Side-chain requirements of a minibinder directed at Fusobacterium SepF

Target, the cell division protein SepF from Fusobacterium (possibly a single domain of it): MEKETSIVFLKPKRFEDCDDCVRYVAEDKIVNVNLKDLKEKDARRLYDYVHGAVYVKQAKLIDIGENIFCCVPKNINSEVKYNQGNTSKSNEEEEIIPFAK

Starting minibinder, 94 residues: MVVNIYLFELFLELKRRYPGAEVMIESATQLFVTVEGDEELYERVARTIRRFFRERKVVDNKIVEFKNPGGTRGIHIHIPYRPGEDVEVDPSIN

This is the structural model for those sequences.
């Protein structure tokens, strides 16, 4: 009985919740962070804070859209796919940057 | 809870067809699916998901597929929020 889904869904309500986000990144879990409940300034601060931890862990940061991002530890393979049915300008999988563009 | 109508429809279809997969509505715009230790089941689930969105011409959705070292497979599905495409659902369905 050692199977465990390693994804954590977090919806921080204040900047200080960044510590929980970083702790799960450090534990090599998939961390899905929804920034919707934060004011724009705090969302940007938390994103940048977590992005630093992602960099140190050599993890991958995926922009999900709508202020949601997902951190994937380096030991988990991930592949991003869009369902194409629109014009070519809608394909943004190469720009995983909600705030850093 | 409020859920995108396509996410809810997909949730119901996967629950019905694939009892061996775990399917969870995470939010109004996110669905997460896991399959443990069964690549053939995973491939059928993934094909059903791709066909589902293609047949309904759902666009701009983003799918992230995961493969854990222990063989668990996961699929995260996001559909952008669209006014008028939501339904209210009893949270107990998860």
């Amino acid at each position: 009985m050692e199977k465990e889904t390693s994804i954590v869904f977090l919806k921080p309500k204040r900047f200080e919740d960044c510590d929980d986000c970083v702790r799960y990144v450090a534990e090599d879990k998939i961390v899905n962070v929804n920034l919707k409940d934060l004011k724009e300034k705090d969302a940007r601060r938390l994103y940048d804070y977590v992005h630093g931890a992602v960099y140190v862990k050599q993890a991958k940061l995926i922009d999900i859209g709508e202020n949601i991002f997902c951190c994937v530890p380096k030991n988990i393979n991930s592949e991003v796919k869009y369902n194409q049915g629109n014009t070519s300008k809608s394909n943004e999988e190469e720009e995983i940057i909600p705030f850093a563009k | 809870m409020v859920v995108n109508i396509y996410l809810f429809e997909l949730f119901l279809e996967l629950k019905r067809r694939y009892p061996g997969a775990e399917v969870m509505i995470e939010s109004a715009t996110q669905l997460f699916v896991t399959v443990e230790g069964d690549e053939e089941l995973y491939e059928r689930v993934a094909r059903t998901i791709r066909r589902f969105f293609r047949e309904r011409k759902v666009v701009d959705n983003k799918i992230v597929e995961f493969k854990n070292p222990g063989g668990t497979r996961g699929i995260h599905i996001h559909i952008p929020y669209r006014p008028g495409e939501d339904v209210e659902v009893d949270p107990s369905i998860n």

The site had two adjoining parts. Binder strand 4 paired, backbone to backbone, with the target strand running from Asn77 to Asn83, and set its Phe66 against target Ile30, Val72, Ile76 and Ser78. Binder strands 2, 3 and 5 covered a hydrophobic patch formed by target Ile7, Phe9, Ile64 and Ile68, and made hydrogen bonds to target Asn32 and Glu66.

All structures and outcomes described here were computed, and none was tested by experiment. Each variant was built on and compared with the template, meaning the best design up to that point. Edits always refer to binder residues.

1. Lys62Arg/Val64Ile scored far below the starting design, which remained the template. On strand 4, Lys62 had hydrogen-bonded to target Tyr82 and the backbone of target Asp63 while lying against target Ile64 and Val80, and Val64 had touched target Ile62. The variant could not be placed reliably on the target, so its contacts offered no explanation.

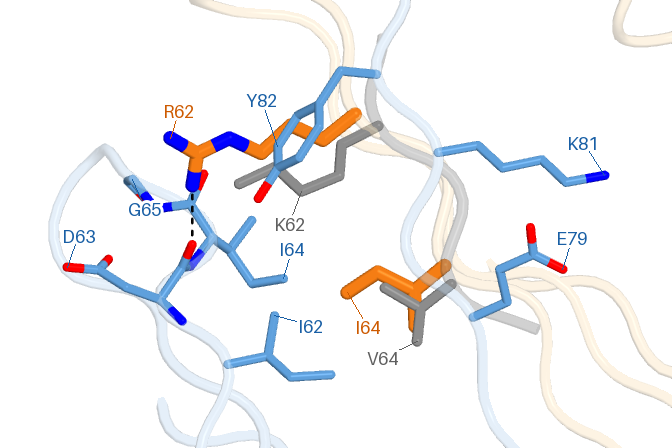
Lys62Arg/Val64Ile, with old side chains in gray, new ones in orange and target residues, including Ile62, Asp63, Ile64 and Tyr82, in blue. Throughout, dashed lines are the polar contacts of just the one model drawn; the description keeps to bonds found in a majority of the models.

2. Asn68Leu increased the predicted affinity and was carried forward. The asparagine, at the end of strand 4, had only grazed target Ser6 and Ile76, whereas leucine rested against that isoleucine. The added hydrophobic contact may have helped, even though binder Asn61 lost its backbone hydrogen bond to target Asn83.

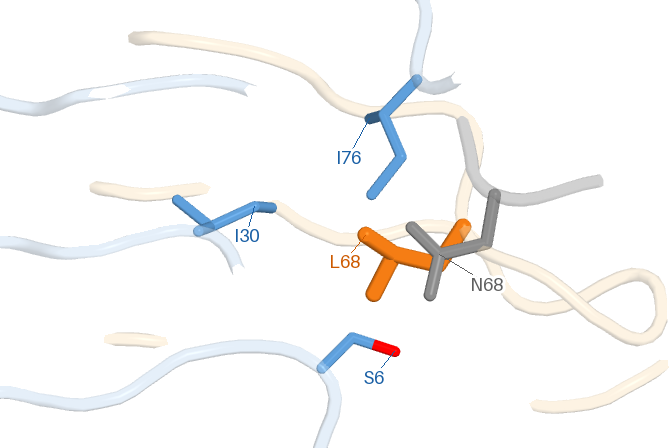
Asn68Leu beside target Ser6, Ile30 and Ile76.

3. Gly74Met scored above the template and replaced it. Glycine in strand 5 had made no lasting contact with the target, and methionine only brushed target Ile30. So light a touch explained little, although replacing a flexible glycine with a residue better suited to a β-strand may have steadied the binder's sheet.

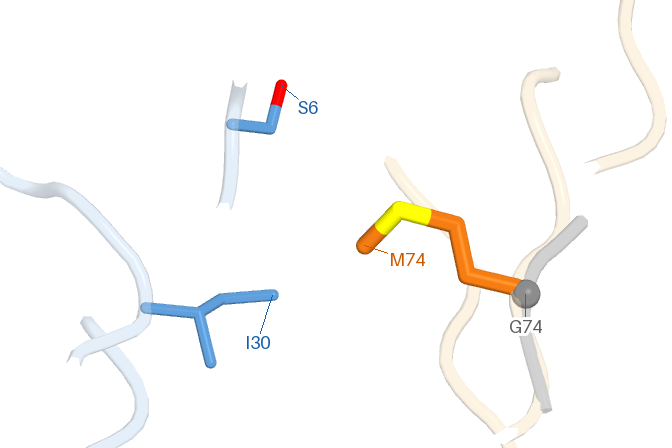
Gly74Met near target Ser6 and Ile30.

4. Leu68Asp left the predicted affinity about the same, and leucine was retained. Aspartate lay against target Ile76 as leucine had, while binder Phe66 and Met74 gained contacts with target Cys70 and Ile30, respectively. Since a charged residue served about as well, hydrophobicity alone was unlikely to explain the gain in variant 2.

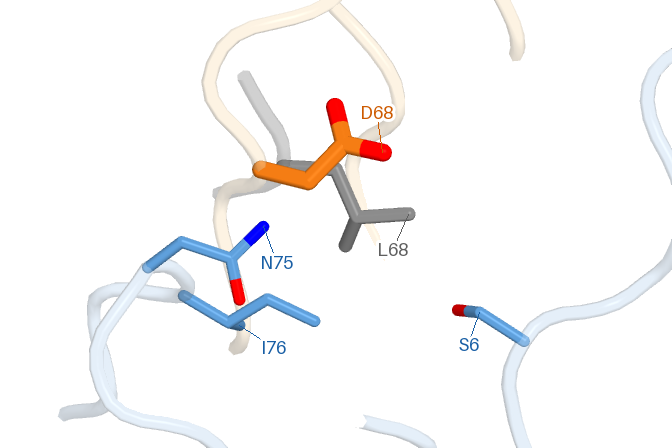
Leu68Asp with target Ser6, Asn75 and Ile76.

5. With Glu26Leu/Val59Leu the predicted affinity was lower, and neither edit was kept. Leu26 met target Phe9 as glutamate had, while loop residue 59 exchanged a contact with target Gly85 for a backbone hydrogen bond to target Asn83. Binder Val58 lost its own bond to that asparagine, and binder His76 left target Phe9. The cost could not be assigned to either edit.

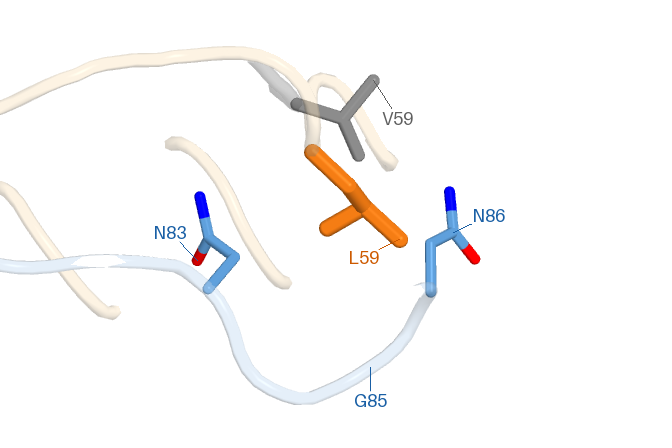
Val59Leu alongside target Asn83, Gly85 and Asn86.

6. Val64Ile/Glu65Gln scored far below the template and was discarded. Binder Ile64 kept the contact with target Ile62 and added one with target Val80. Gln65 preserved the backbone pairing with target Glu79 but, being neutral, lost the salt bridge to target Lys81. Either the missing charge or the larger residue at position 64, shared with variant 1, could have been responsible.

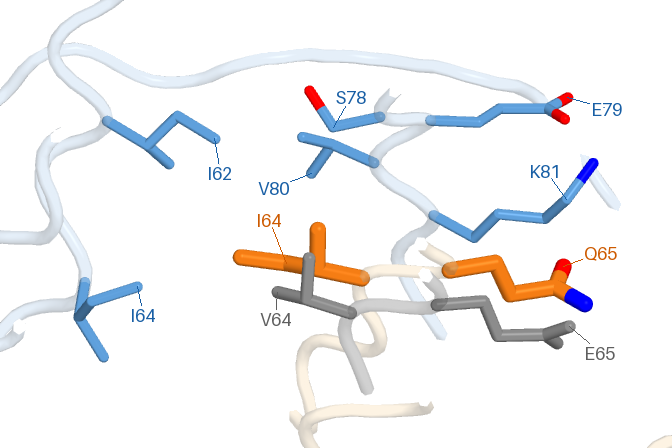
Val64Ile/Glu65Gln facing target Ile62, Glu79, Val80 and Lys81.

7. Gln30Ala decreased the predicted affinity sharply, so glutamine stayed. From strand 3 it had hydrogen-bonded to target Asn32 and leaned on target Ile68, neither of which the short alanine reached. Binder Glu26 took up a hydrogen bond to target Asn32, apparently without making good the loss in this template.

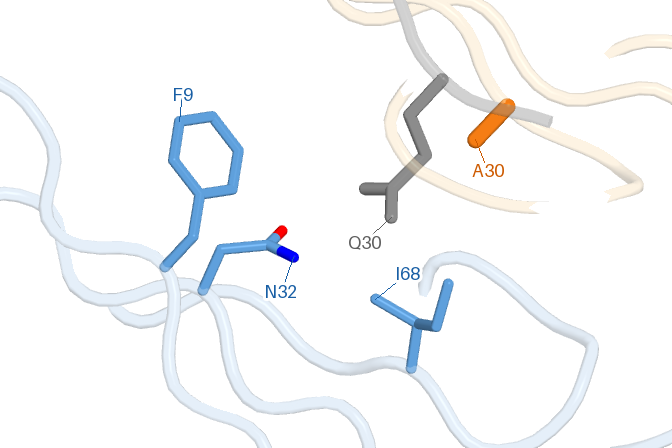
Gln30Ala opposite target Phe9, Asn32 and Ile68.

8. Pro80Ile/Tyr81His gave a much lower predicted affinity and was set aside. Locally little changed: loop residue 80 still skimmed target Glu66, and residue 81 kept its backbone hydrogen bond to it. Binder His76, however, lost contact with target Phe9 and Asn32, which suggested that the altered loop had disturbed the preceding strand.

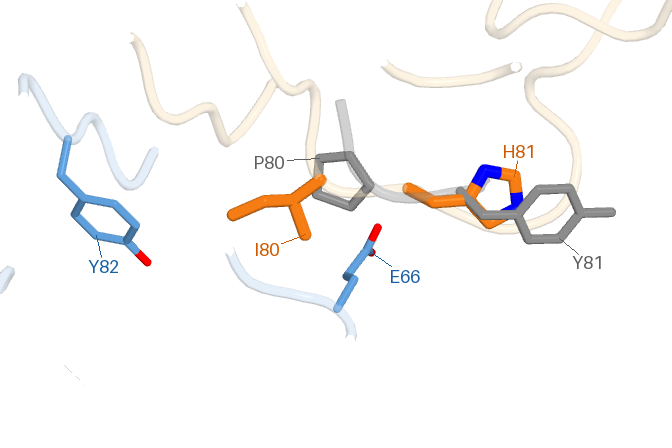
Pro80Ile/Tyr81His with target Glu66 and Tyr82.

9. Ile63Ser/Tyr81His scored about level with the template, which was retained. Binder residues 63 and 81 kept their hydrogen bonds to target Lys81 and Glu66, respectively, as expected of bonds made through the backbone. Because Tyr81His was tolerated here, the loss in variant 8 probably came from removing Pro80, whose ring restricts the shape of a loop.

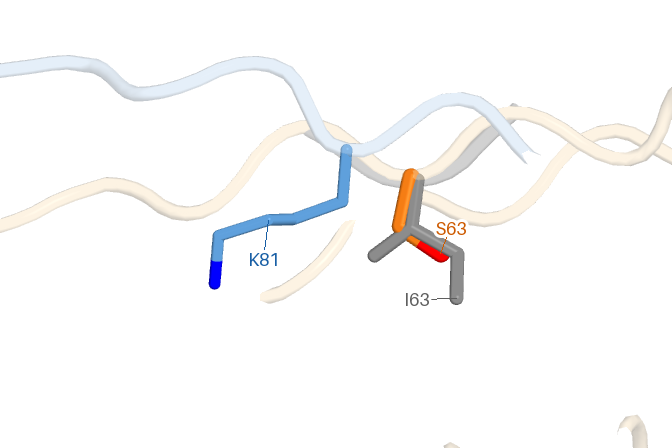
Ile63Ser next to target Lys81.

10. Lys62Leu/Ile63Gln lowered the predicted affinity and was not adopted. Leu62 still touched target Val80 and Tyr82, but it lost target Ile64 and had no polar group to bond with the backbone of target Asp63. Binder His76 again parted from target Phe9 and Asn32. Gln63 maintained the strand pairing, as serine had, making position 62 the likelier cause.

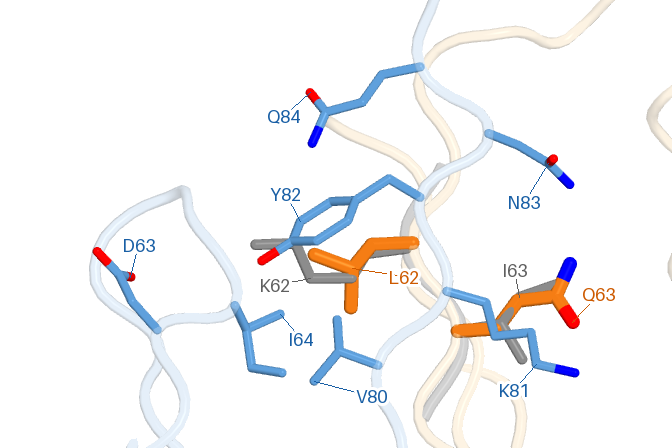
Lys62Leu/Ile63Gln among target Asp63, Ile64, Val80, Lys81 and Tyr82.

11. His76Ala scored far below the template, and histidine was kept. Its ring had extended from strand 5 to cover target Phe9 and Ile64 and to hydrogen-bond with target Asn32. Alanine held none of these contacts and probably left a gap over the hydrophobic patch. This edit alone could not separate the value of the bulk from that of the hydrogen bond.

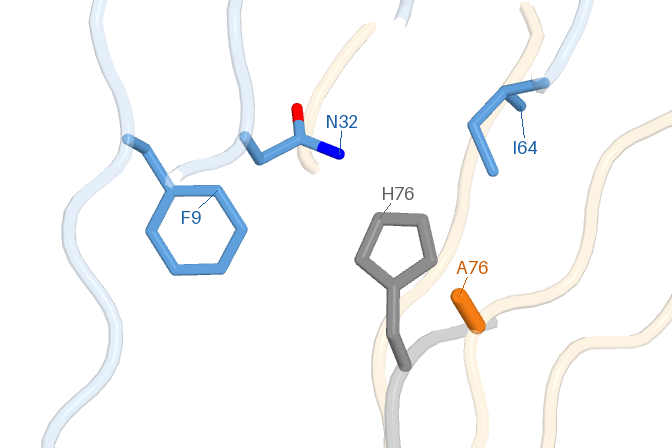
His76Ala over target Phe9, Asn32 and Ile64.

12. For Gln30Tyr/Lys62Arg the predicted affinity was much lower, and the template stood. Tyr30 still bonded to target Asn32 but moved from target Ile68 to Phe9, while Arg62 kept the bond to target Asp63 and lost target Val80. Binder Phe32 also left target Ile7, and binder Glu65 lost its salt bridge. The larger side chains may have crowded the interface, although arginine was never tested alone.

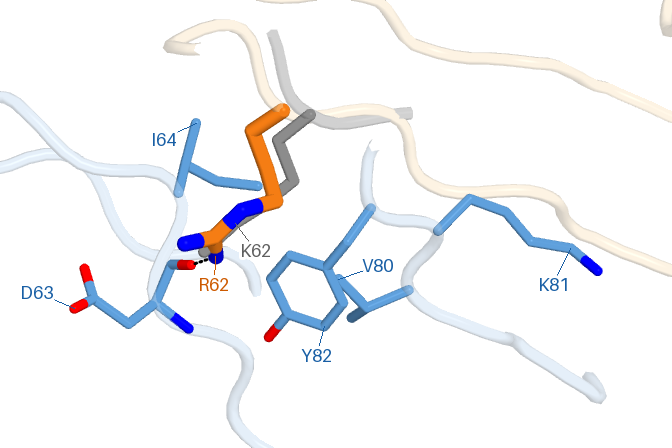
Lys62Arg with target Asp63, Ile64, Val80 and Tyr82.

13. Glu26Asp caused a large decrease in predicted affinity and was dropped. Aspartate, with the same charge and one methylene fewer, still touched target Phe9. Elsewhere, binder His78 lost target Gly65 and binder Met74 gained target Ile7. These small shifts did not account for the size of the effect, though aspartate's poor fit to β-strands may have contributed.

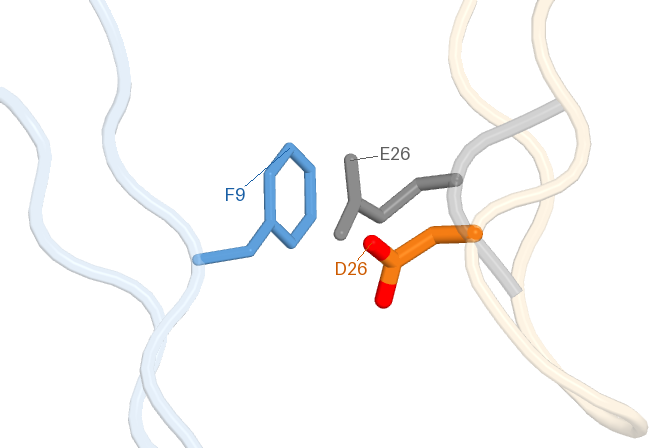
Glu26Asp against target Phe9.

14. His78Asn scored far below the template and was not kept. Histidine had spanned target Ile64, Gly65 and Glu66 and hydrogen-bonded to the glutamate, whereas asparagine retained only the isoleucine contact. The smaller amide apparently lacked the reach and flat surface that let the ring engage this turn of the target.

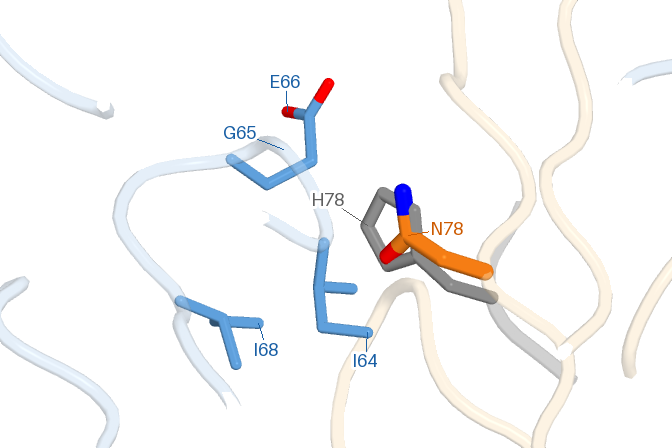
His78Asn beside target Ile64, Gly65, Glu66 and Ile68.

15. Lys62Thr/His76Leu had a higher predicted affinity and became the template. Thr62 hydrogen-bonded to the backbone of target Ile64 instead of Asp63 and stayed against target Tyr82. Leu76 covered target Phe9 but gave up target Ile64 and Asn32. Binder Asp60 and Val64 gained contacts with target Gln84 and Val80, respectively, while binder Glu65 lost its salt bridge. Neither edit could be credited alone, but the contrast with alanine suggested that position 76 needed bulk more than a hydrogen bond.

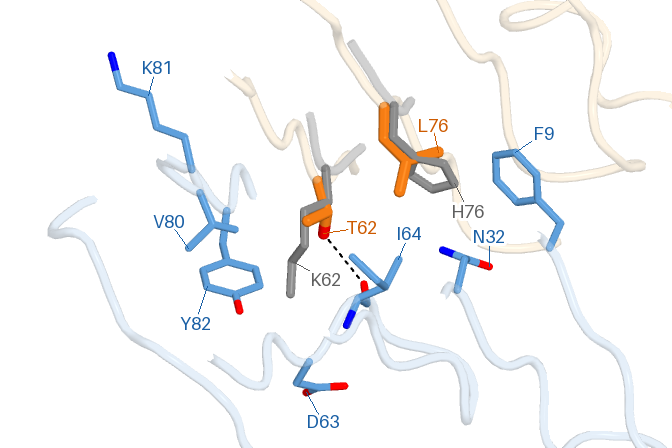
Lys62Thr/His76Leu with target Phe9, Asn32, Asp63, Ile64 and Tyr82.

16. Gln30Ala, repeated on the new template, left the predicted affinity essentially unchanged and was not carried forward. As in variant 7, the contacts with target Asn32 and Ile68 disappeared, yet this time without evident cost. The importance of Gln30 therefore depended on the edits of variant 15, perhaps because it had shared target Asn32 with binder His76 and supported an arrangement that leucine did not need.

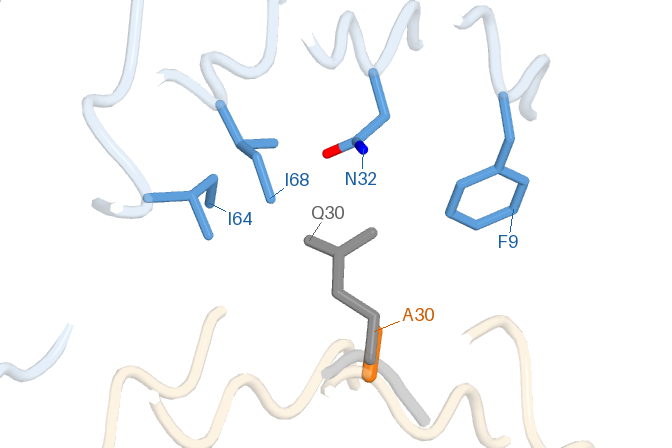
Gln30Ala near target Phe9, Asn32, Ile64 and Ile68.

17. Glu26Gln/Asp60Lys scored about the same as the template, which stayed in place. Gln26 remained on target Phe9, and Lys60 still touched target Gln84 but lost aspartate's hydrogen bond to the backbone of target Gly85. Neither negative charge seemed essential. Together with the aspartate and leucine variants, this suggested that position 26 favored a polar side chain of glutamate's length.

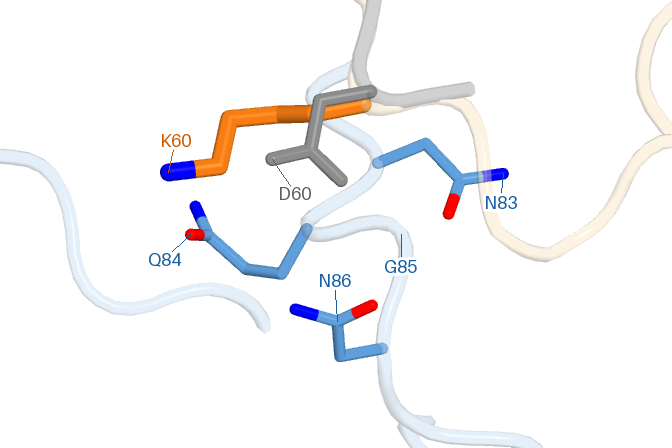
Asp60Lys alongside target Asn83, Gln84, Gly85 and Asn86.

18. Phe32Tyr/Glu65Lys made no appreciable difference to the predicted affinity, and neither edit was retained. Tyr32 kept target Phe9 but lost target Ile7, and Lys65 preserved the backbone pairing with target Glu79. The salt bridge to target Lys81 was already absent from this template, which may explain why a charge reversal was tolerated.

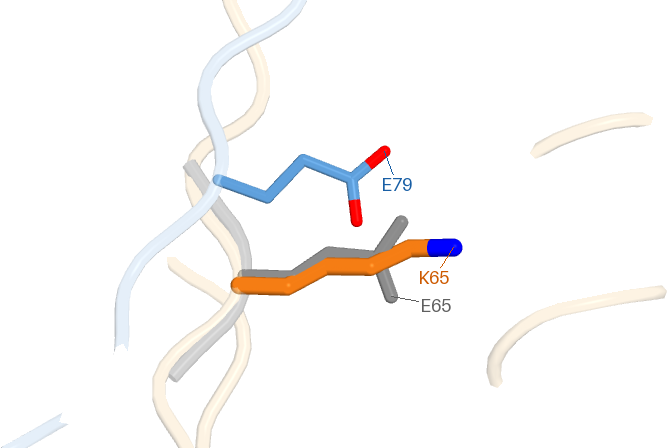
Glu65Lys opposite target Glu79.

19. Glu36Asp/Thr62Trp scored below the template and was discarded. Residue 36 made no persistent contact with the target in either form. Trp62 kept a hydrogen bond to the backbone of target Ile64 and spread over target Asp63, Ile64, Val80 and Tyr82, but binder Asp60, Val64 and His78 each lost a contact. The large ring may have displaced its neighbors, although an effect of Asp36 on the binder's fold was not excluded.

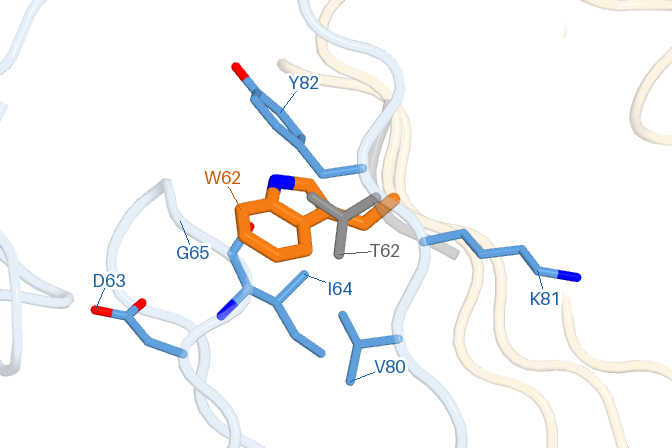
Thr62Trp among target Asp63, Ile64, Val80 and Tyr82.

The best design overall was variant 15, which carried Lys62Thr/Asn68Leu/Gly74Met/His76Leu. It scored far above the starting design, and its interface was predicted with confidence.

Final sequence: MVVNIYLFELFLELKRRYPGAEVMIESATQLFVTVEGDEELYERVARTIRRFFRERKVVDNTIVEFKLPGGTRMILIHIPYRPGEDVEVDPSIN

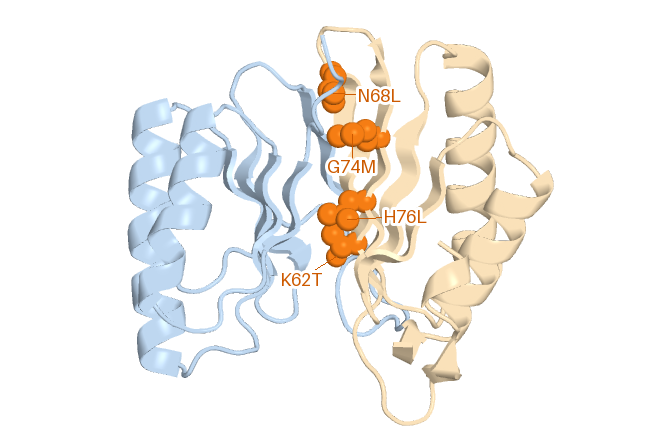
The whole final complex, with the target in pale blue, the binder in pale orange and the side chains that differ from the start as orange spheres.

Taken together, the predictions favored a binder that paired strand 4 with the target's Asn77 to Asn83 strand through the backbones of residues 61, 63, 65 and 67. Side chains at 63 and, in the final template, 65 had some freedom. The intervening binder positions supplied the fit: a compact hydrogen-bonding threonine at 62, valine at 64 against target Ile62 and Val80, and phenylalanine at 66, which was never varied. Leucine or aspartate was preferred to asparagine at 68, and methionine to glycine at 74.

Around target Phe9, the predictions favored a substantial side chain at binder position 76 (leucine, in combination with Thr62), glutamate or glutamine at 26, and accepted either phenylalanine or tyrosine at 32. Gln30 mattered beside His76 but was dispensable in the final template. Near target Glu66, they favored histidine at 78 and probably proline at 80. The clearest changes to avoid were the shortened side chains Asp26, Ala76 and Asn78. Arginine, leucine or tryptophan at 62 and isoleucine at 64 also appeared only in variants of lower predicted affinity, although each was accompanied by a second edit.